# Side-chain replacements in a nanobody against an Arm DNA-binding domain

The starting design is a 121-residue nanobody (VHH) that sits across helices and strands of an Arm DNA-binding domain-containing protein from Flavobacteriaceae. All structures and outcomes here come from computational prediction of the interface, not from measurement.

Target sequence: MNKHKIRVLFVIALNRIKKNNQAPIYCRITYNKKRKKFSTGIFINPDDWNSKQQIAKPPNKYKNLNTQLSLISQKINEAFLMLQILPNG

Starting nanobody: QVQLVESGGGLVQAGGSLRLSCAASGYTDNIILVGWFRQAPGKEREGVAAMDFIAGRTLYADSVKGRFTISRDKGKNTVYLQMDSLKPEDTATYYCAAFEIGVFSSEPYQWGQGTQVTVSS

Predicted complex (target, then binder):
Amino acid sequence: MNKHKIRVLFVIALNRIKKNNQAPIYCRITYNKKRKKFSTGIFINPDDWNSKQQIAKPPNKYKNLNTQLSLISQKINEAFLMLQILPNG
Amino acid sequence: QVQLVESGGGLVQAGGSLRLSCAASGYTDNIILVGWFRQAPGKEREGVAAMDFIAGRTLYADSVKGRFTISRDKGKNTVYLQMDSLKPEDTATYYCAAFEIGVFSSEPYQWGQGTQVTVSS
């Protein structure tokens, strides 16, 4: 049994904001007390990002962006879950 | 994005050893885990071993624990599966698969073509 859960957090890199007021969103993965950030390729105006709720607002403006983030998180969780249910399984 | 090439399969007697390689090319910085899978004729594909690229933890199916070892060579972008004490029931096509962040397609996993391992009794 794996004692450590995988955690996925989207973080805005304000130190990399572009002149058009778009900042990159990174995916920070925490697993087994280690963490690593990965590029999502997605950008957001930081004023529109709610870090506590992990969503871009307003939702009707950002439906596609929020769907992409949800899919990234879902696929990461599914990949790690699949490893834990190796068949013999 | 990444392409995977497996090698190292072959015919071996029971009790023997083989070392499989999974070489990755392309942009590898967004790979978060690599797994080895196998499929024997008439059976479902099953997971054998995996390594995450966050903490470096390895996982093994119970049927191979203690016999198989997954490892990585960062300098060559290669993941290995050392298979020792092979049994006829290990006979299968072996595949590696990489899971990448940021790939938005119906197939986010990149799979190799597979390499045949045949263990004679």

Numbering runs sequentially along each chain, without an antibody scheme. The binder's CDR1 loop bridges strand and helix, with Ile32 against target Ile29, Phe38, Ile76 and Phe80. CDR2 reaches from target Tyr31 and Lys34 to Leu83, while CDR3 follows the helical surface from target Gln68 to Met82.

Every replacement is in the binder. Each candidate is compared with the parent sequence, the best design up to that point.

## 1. Leu59Val

Does Leu59Val cost us anything in binding to the target?

Result: No, it gains predicted binding and becomes the parent sequence. Valine at this CDR2 position rests against target Leu83, as leucine does, while binder Phe104 loses touch with target Ile72. The shorter side chain may fit more comfortably, but the contacts do not explain the gain.

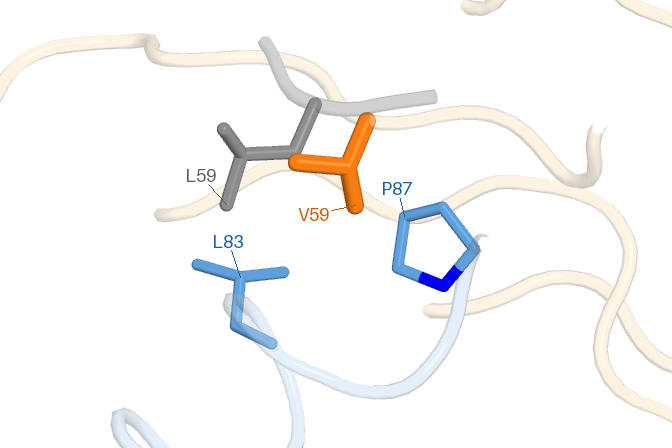
Leu59Val near target Leu83 and Pro87, with the old side chain gray, the new one orange and target residues blue. Dashes in these pictures mark polar contacts in a single prediction; some don't hold up in repeat predictions, and the text doesn't count them.

## 2. Phe99Leu

Say we engineer Phe99Leu into the binder. Gain, loss, or no real change?

Result: No real change in predicted binding, so the parent sequence stays. In CDR3, phenylalanine lies against target Lys75, Ile76 and Ala79, whereas leucine reaches only Ala79. The ring's extra contacts apparently bring little net benefit.

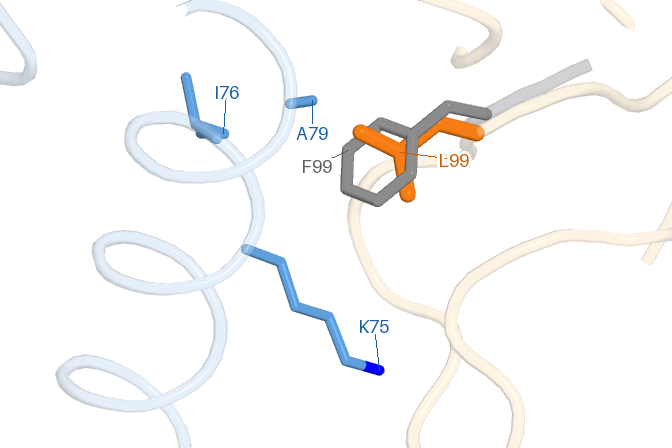
Phe99Leu beside target Lys75, Ile76 and Ala79.

## 3. Arg57Pro

Would Arg57Pro hurt the binder's grip on the target?

Result: Yes, it is expected to weaken binding and is set aside. In the parent sequence, this CDR2 arginine touches target His4 and Tyr31 and hydrogen-bonds to the tyrosine. The candidate cannot be placed reliably, perhaps because proline offers neither arginine's reach nor a hydrogen-bond donor.

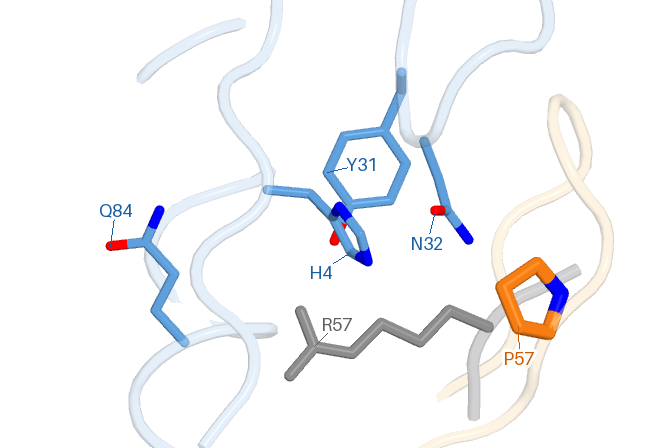
Arg57Pro with target His4, Tyr31, Asn32 and Gln84.

## 4. Asp52Leu

After Asp52Leu, does the binder hold the target more or less avidly?

Result: Far less avidly, by prediction, and the replacement is dropped. Asp52 in CDR2 sits against target Tyr31 and Phe80. Such aromatic neighbours might seem to suit leucine, yet no dependable binding arrangement emerges. Aspartate's compact, polar side chain may help shape the loop.

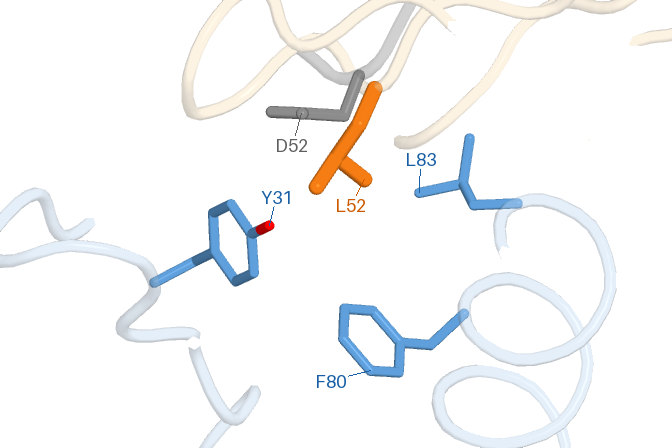
Asp52Leu near target Tyr31, Phe80 and Leu83.

## 5. Ile54Tyr + Phe104Gln

Is it fair to say that Ile54Tyr + Phe104Gln outperforms the parent sequence?

Result: No, it is predicted to underperform badly and is discarded. Ile54 in CDR2 nestles among target Ile29, Tyr31, Lys34, Lys36 and Phe38, while Phe104 in CDR3 has no consistent partner. The candidate's placement is uncertain. Tyrosine may crowd the strands, but this pair alone cannot separate the two effects.

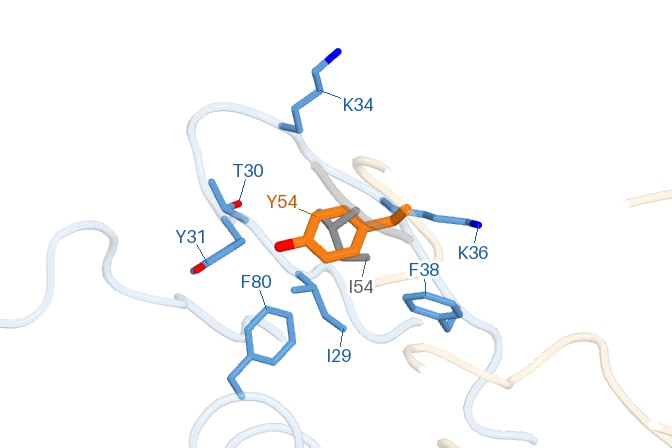
Ile54Tyr among target Ile29, Tyr31, Lys34, Lys36 and Phe38.

## 6. Phe99Gly

How does Phe99Gly look for binding?

Result: Very promising. Predicted binding improves greatly, and this becomes the parent sequence. Glycine gives up the ring's contacts with target Lys75 and Ile76 and only grazes Ala79. Binder Leu33, Phe37 and Ala50 now meet target Met82, with Leu33 leaving target Leu83. Removing the side chain may let the binder settle against the helix in a way that leucine does not allow.

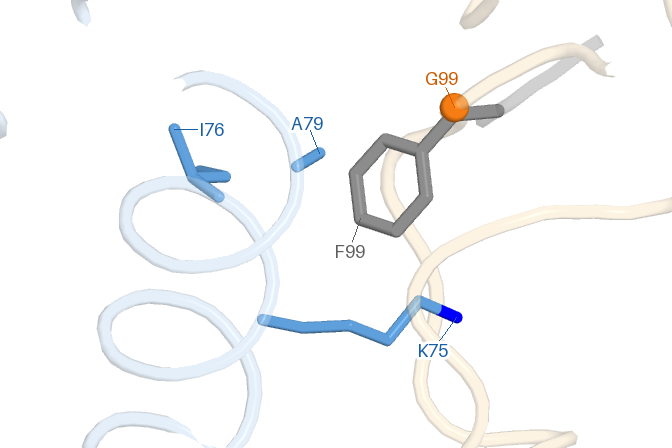
Phe99Gly facing target Lys75, Ile76 and Ala79.

## 7. Pro108Leu

Does Pro108Leu cost us anything in binding?

Result: Yes, much of the predicted binding is lost, so proline stays. Pro108 in CDR3 rests on target Glu78 and Ala79, and with leucine the model finds no convincing position for the binder. The longer side chain may be too bulky so close to the helix.

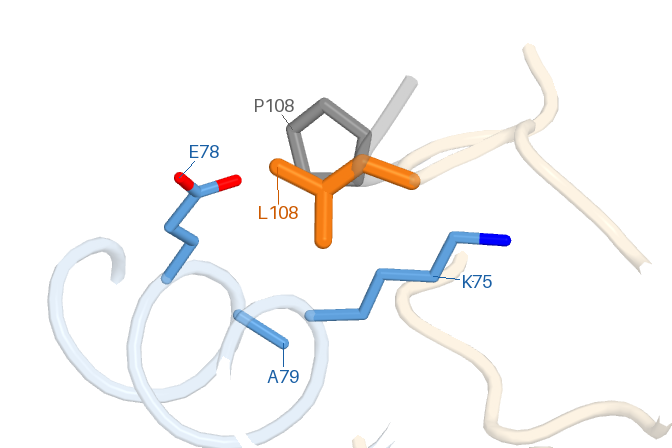
Pro108Leu beside target Lys75, Glu78 and Ala79.

## 8. Gly99Phe + Ser105Gly

Say we introduce Gly99Phe + Ser105Gly. Gain, loss, or no real change?

Result: A large predicted loss, and neither is kept. Phe99 again meets target Lys75, Ile76 and Ala79, but the backbone hydrogen bonds from binder positions 102 and 105 to Lys75 disappear. Binder Ala50 also leaves target Met82, and binder Val103 leaves target Gln68. Given candidate 6, restoring the ring could suffice to explain the loss; the share due to Ser105Gly is unknown.

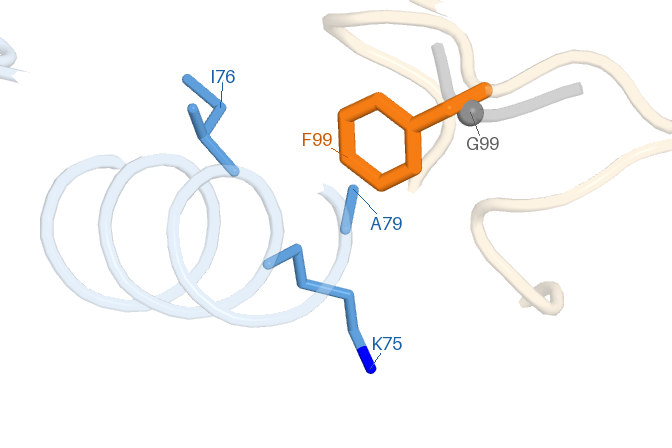
Gly99Phe against target Lys75, Ile76 and Ala79.

## 9. Ser106Tyr

Would Ser106Tyr hurt the binder's grip?

Result: Yes, computed binding weakens, and serine is retained. This CDR3 serine only brushes target Lys75 and Glu78, and tyrosine makes similarly faint contact with target Leu71 and Lys75. The ring finds no snug site, though these contacts do not explain the decline.

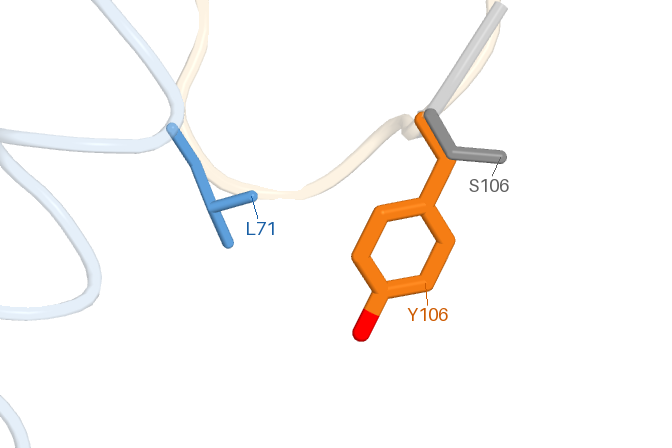
Ser106Tyr near target Leu71.

## 10. Ala50Phe + Val103Tyr

After Ala50Phe + Val103Tyr, is the target bound more or less avidly?

Result: More avidly, the model suggests, and both enter the parent sequence. In CDR2, Phe50 extends alanine's contact with target Met82 to Leu83 and Leu86. In CDR3, Tyr103 keeps target Gln68 and Ile72 and adds Ile42. Both rings plausibly cover more hydrophobic surface, but neither can be credited alone.

Binder Arg57 also gains hydrogen bonds to target Asn88 and the Leu83 backbone, and binder Thr58 pairs backbones with target Gly89. Meanwhile, binder Leu33 and Phe37 release target Met82, and binder Asp52 releases target Leu83.

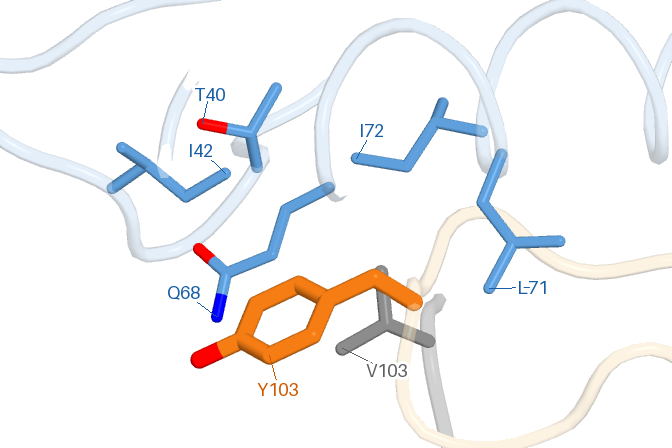
Val103Tyr with target Thr40, Ile42, Gln68, Leu71 and Ile72.

## 11. Asp52Ile

Can we say that Asp52Ile outperforms the parent sequence?

Result: No, its predicted binding falls far short, so aspartate remains. Asp52 still adjoins target Tyr31 and Phe80, while the isoleucine candidate has no trustworthy placement. Together with the leucine result, this suggests that branched hydrophobic side chains do not suit the position.

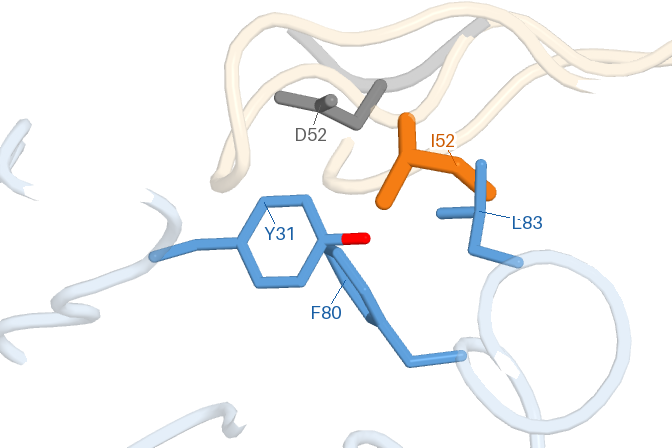
Asp52Ile near target Tyr31, Phe80 and Leu83, with the candidate laid onto the earlier design's pose.

## 12. Asn30Ile

How does Asn30Ile look for binding?

Result: Poor; modelled binding deteriorates and the parent sequence stands. Asn30 in CDR1 hydrogen-bonds to the backbone of target Ser39. Isoleucine's side chain cannot make that bond, and a glancing contact with target Phe38 seems too little to compensate.

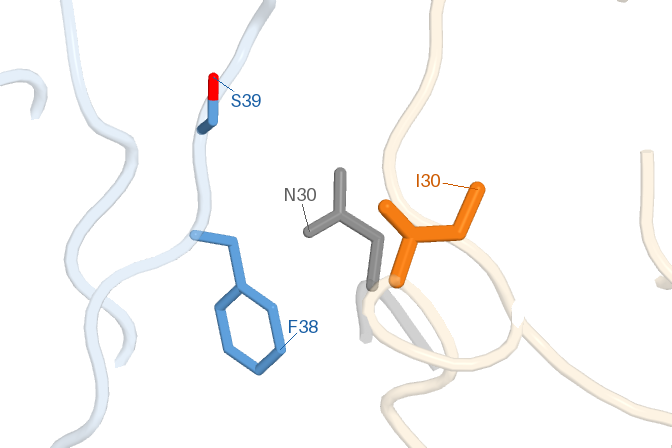
Asn30Ile beside target Phe38 and Ser39.

## 13. Glu100Pro

Does Glu100Pro cost us any binding?

Result: Yes, the predicted cost is large, and it is not adopted. Glu100 makes only slight contact with target Lys75, yet with proline the binder's position becomes uncertain. So small a contact hardly explains this. Proline restricts the backbone and lacks an amide hydrogen, which may distort CDR3.

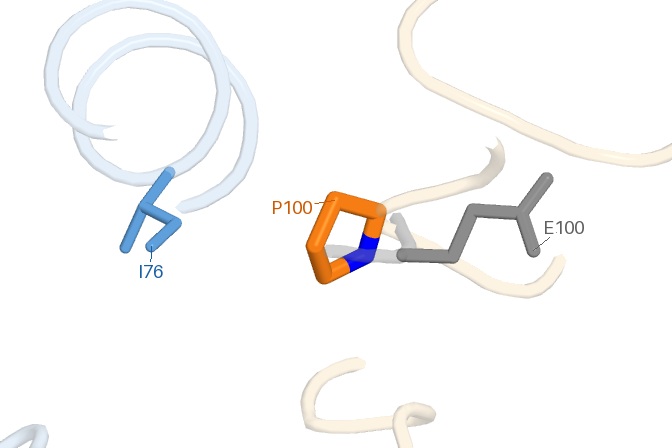
Glu100Pro near target Ile76.

## 14. Ile54Tyr

Say we make Ile54Tyr by itself. Gain, loss, or no real change?

Result: A large computed loss, so isoleucine stays. Ile54 fits among target Ile29, Tyr31, Lys34, Arg35 and Phe38, whereas tyrosine again leaves the complex poorly defined. This replacement is therefore damaging without Phe104Gln, possibly because the ring cannot match the site's shape.

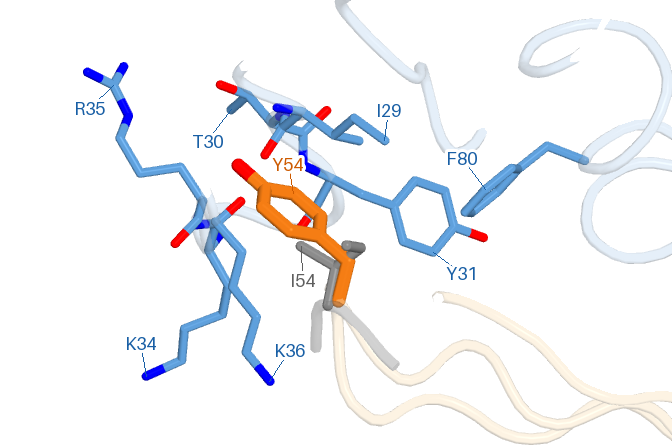
Ile54Tyr among target Ile29, Tyr31, Lys34 and Arg35, with the candidate laid onto the earlier design's pose.

## 15. Ile54Leu

Would Ile54Leu hurt the binder's grip?

Result: Yes, it is expected to weaken binding sharply and is set aside. Leucine keeps target Ile29 and Lys34 but loses Tyr31, Arg35 and Phe38. Hydrogen bonds from binder Asn30 to target Ser39 and binder Phe53 to target Lys36 vanish, as does binder Ala55's contact with target Tyr31.

New links from binder Glu100 to target Lys75 and binder Ile101 to target Ile29 do not compensate. Leucine and isoleucine are isomers, so shape appears to matter beyond size and hydrophobicity.

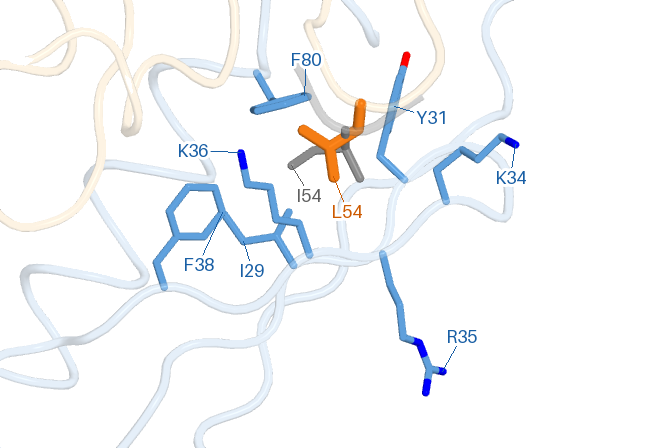
Ile54Leu among target Ile29, Tyr31, Lys34, Arg35 and Phe38.

## 16. Pro108Thr

After Pro108Thr, does the binder hold on more or less avidly?

Result: Apparently neither; predicted binding is about level, and the parent sequence stays. Threonine preserves proline's contacts with target Glu78 and Ala79 and adds a hydrogen bond to Glu78, while binder Gly102 loses its backbone bond to target Lys75. These changes may cancel. Unlike leucine, threonine seems compact enough to fit.

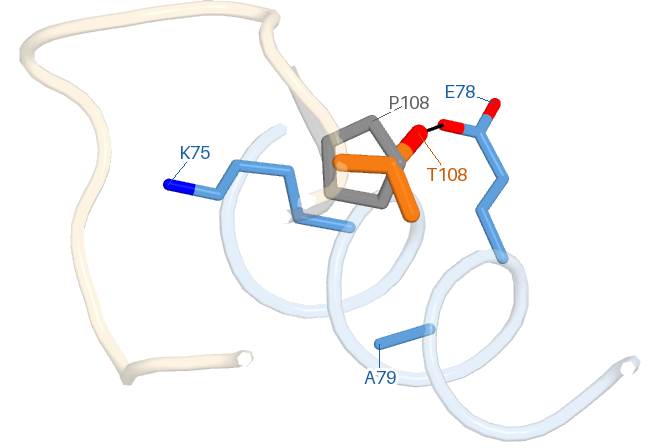
Pro108Thr beside target Lys75, Glu78 and Ala79.

## 17. Val59Phe

Is it fair to say that Val59Phe outperforms the parent sequence?

Result: No, it underperforms by a wide predicted margin, and valine is retained. Val59 now nestles against target Leu83, Leu86 and Pro87, but phenylalanine finds no stable partner. Binder Arg57 loses target His4 and Tyr31, hydrogen bond included, although binder Phe37 regains target Met82. As valine also beats leucine, space here is probably limited.

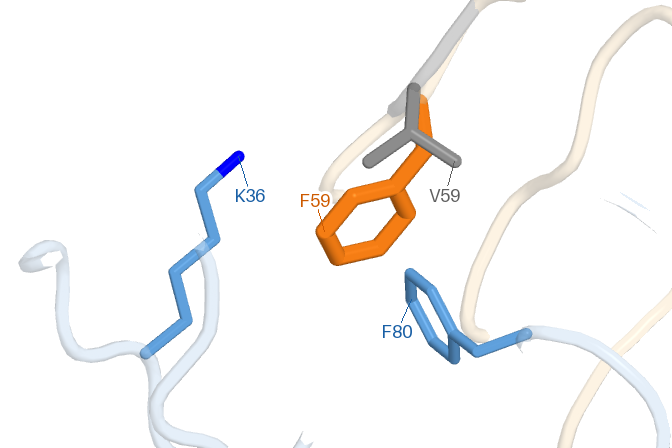
Val59Phe with target Lys36 and Phe80, with the old binder laid onto the new pose.

## 18. Ile101Met + Tyr103Thr

How does Ile101Met + Tyr103Thr look for binding?

Result: Poor; predicted binding declines and neither is carried forward. In CDR3, Met101 keeps isoleucine's contacts with target Phe38 and Ile76 and adds Cys27, Ser39 and Thr40. Thr103 gives up tyrosine's hold on target Ile42, Gln68 and Ile72.

Target Pro87 trades binder Val59 for Asp62, binder Phe37 meets target Met82, and binder Glu100 gains a backbone bond to target Lys75. Losing the ring may outweigh the additions, but the replacements are not separated.

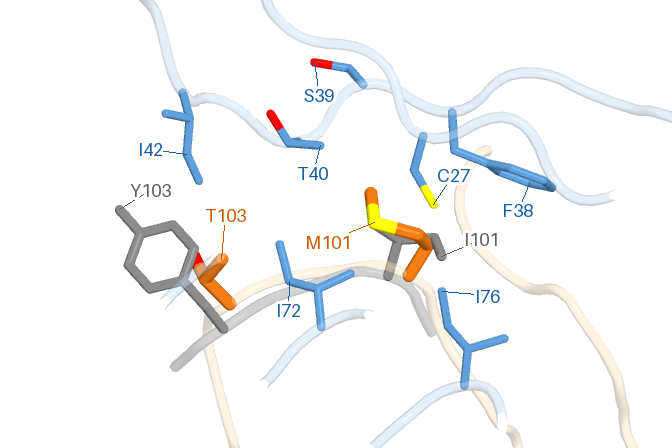
Ile101Met + Tyr103Thr with target Cys27, Phe38, Ile42, Ile72 and Ile76.

## The final design

The best design is candidate 10, carrying Ala50Phe + Leu59Val + Phe99Gly + Val103Tyr. It is predicted to bind far better than the starting design, with a confidently modelled interface.

Final nanobody: QVQLVESGGGLVQAGGSLRLSCAASGYTDNIILVGWFRQAPGKEREGVAFMDFIAGRTVYADSVKGRFTISRDKGKNTVYLQMDSLKPEDTATYYCAAGEIGYFSSEPYQWGQGTQVTVSS

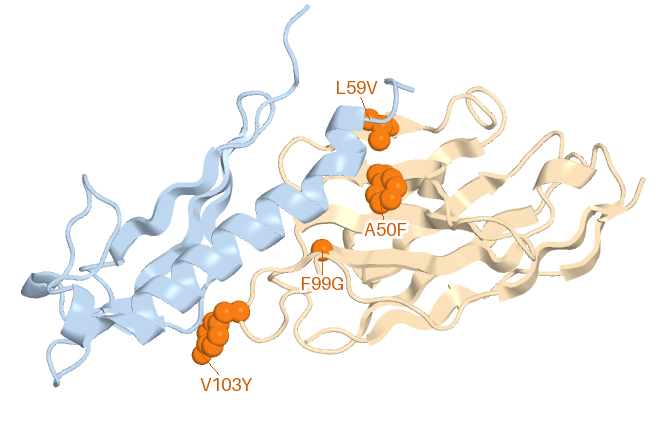
The final complex, with the target pale blue, the binder pale orange and side chains that differ from the start as orange spheres.

## What this target wants from a binder

Along the target's strands, the predictions favor a precise fit: isoleucine at binder position 54, aspartate at 52, and hydrogen-bonding side chains at Asn30 and Arg57. Binder Ile32, Leu33 and Ile101 cover the hydrophobic surface spanning target Phe38, Ile76 and Phe80, though none is tested alone.

Along the helical face, they favor glycine at binder position 99, a compact proline or threonine at 108, and valine at 59 beside target Leu83, Leu86 and Pro87. The aromatic binder residues Phe50 and Tyr103 are favored as a pair, covering the patches around target Met82 and Ile72. Backbone hydrogen bonds from CDR3 to target Lys75, and from binder Thr58 and Tyr60 to the target's terminal loop, complete the modelled interface.

The predictions disfavor proline at binder positions 57 and 100, branched hydrophobic residues at 30 and 52, leucine at 54 and 108, and aromatic rings at 54, 59, 99 and 106. Added bulk appears useful only where the target has room for it.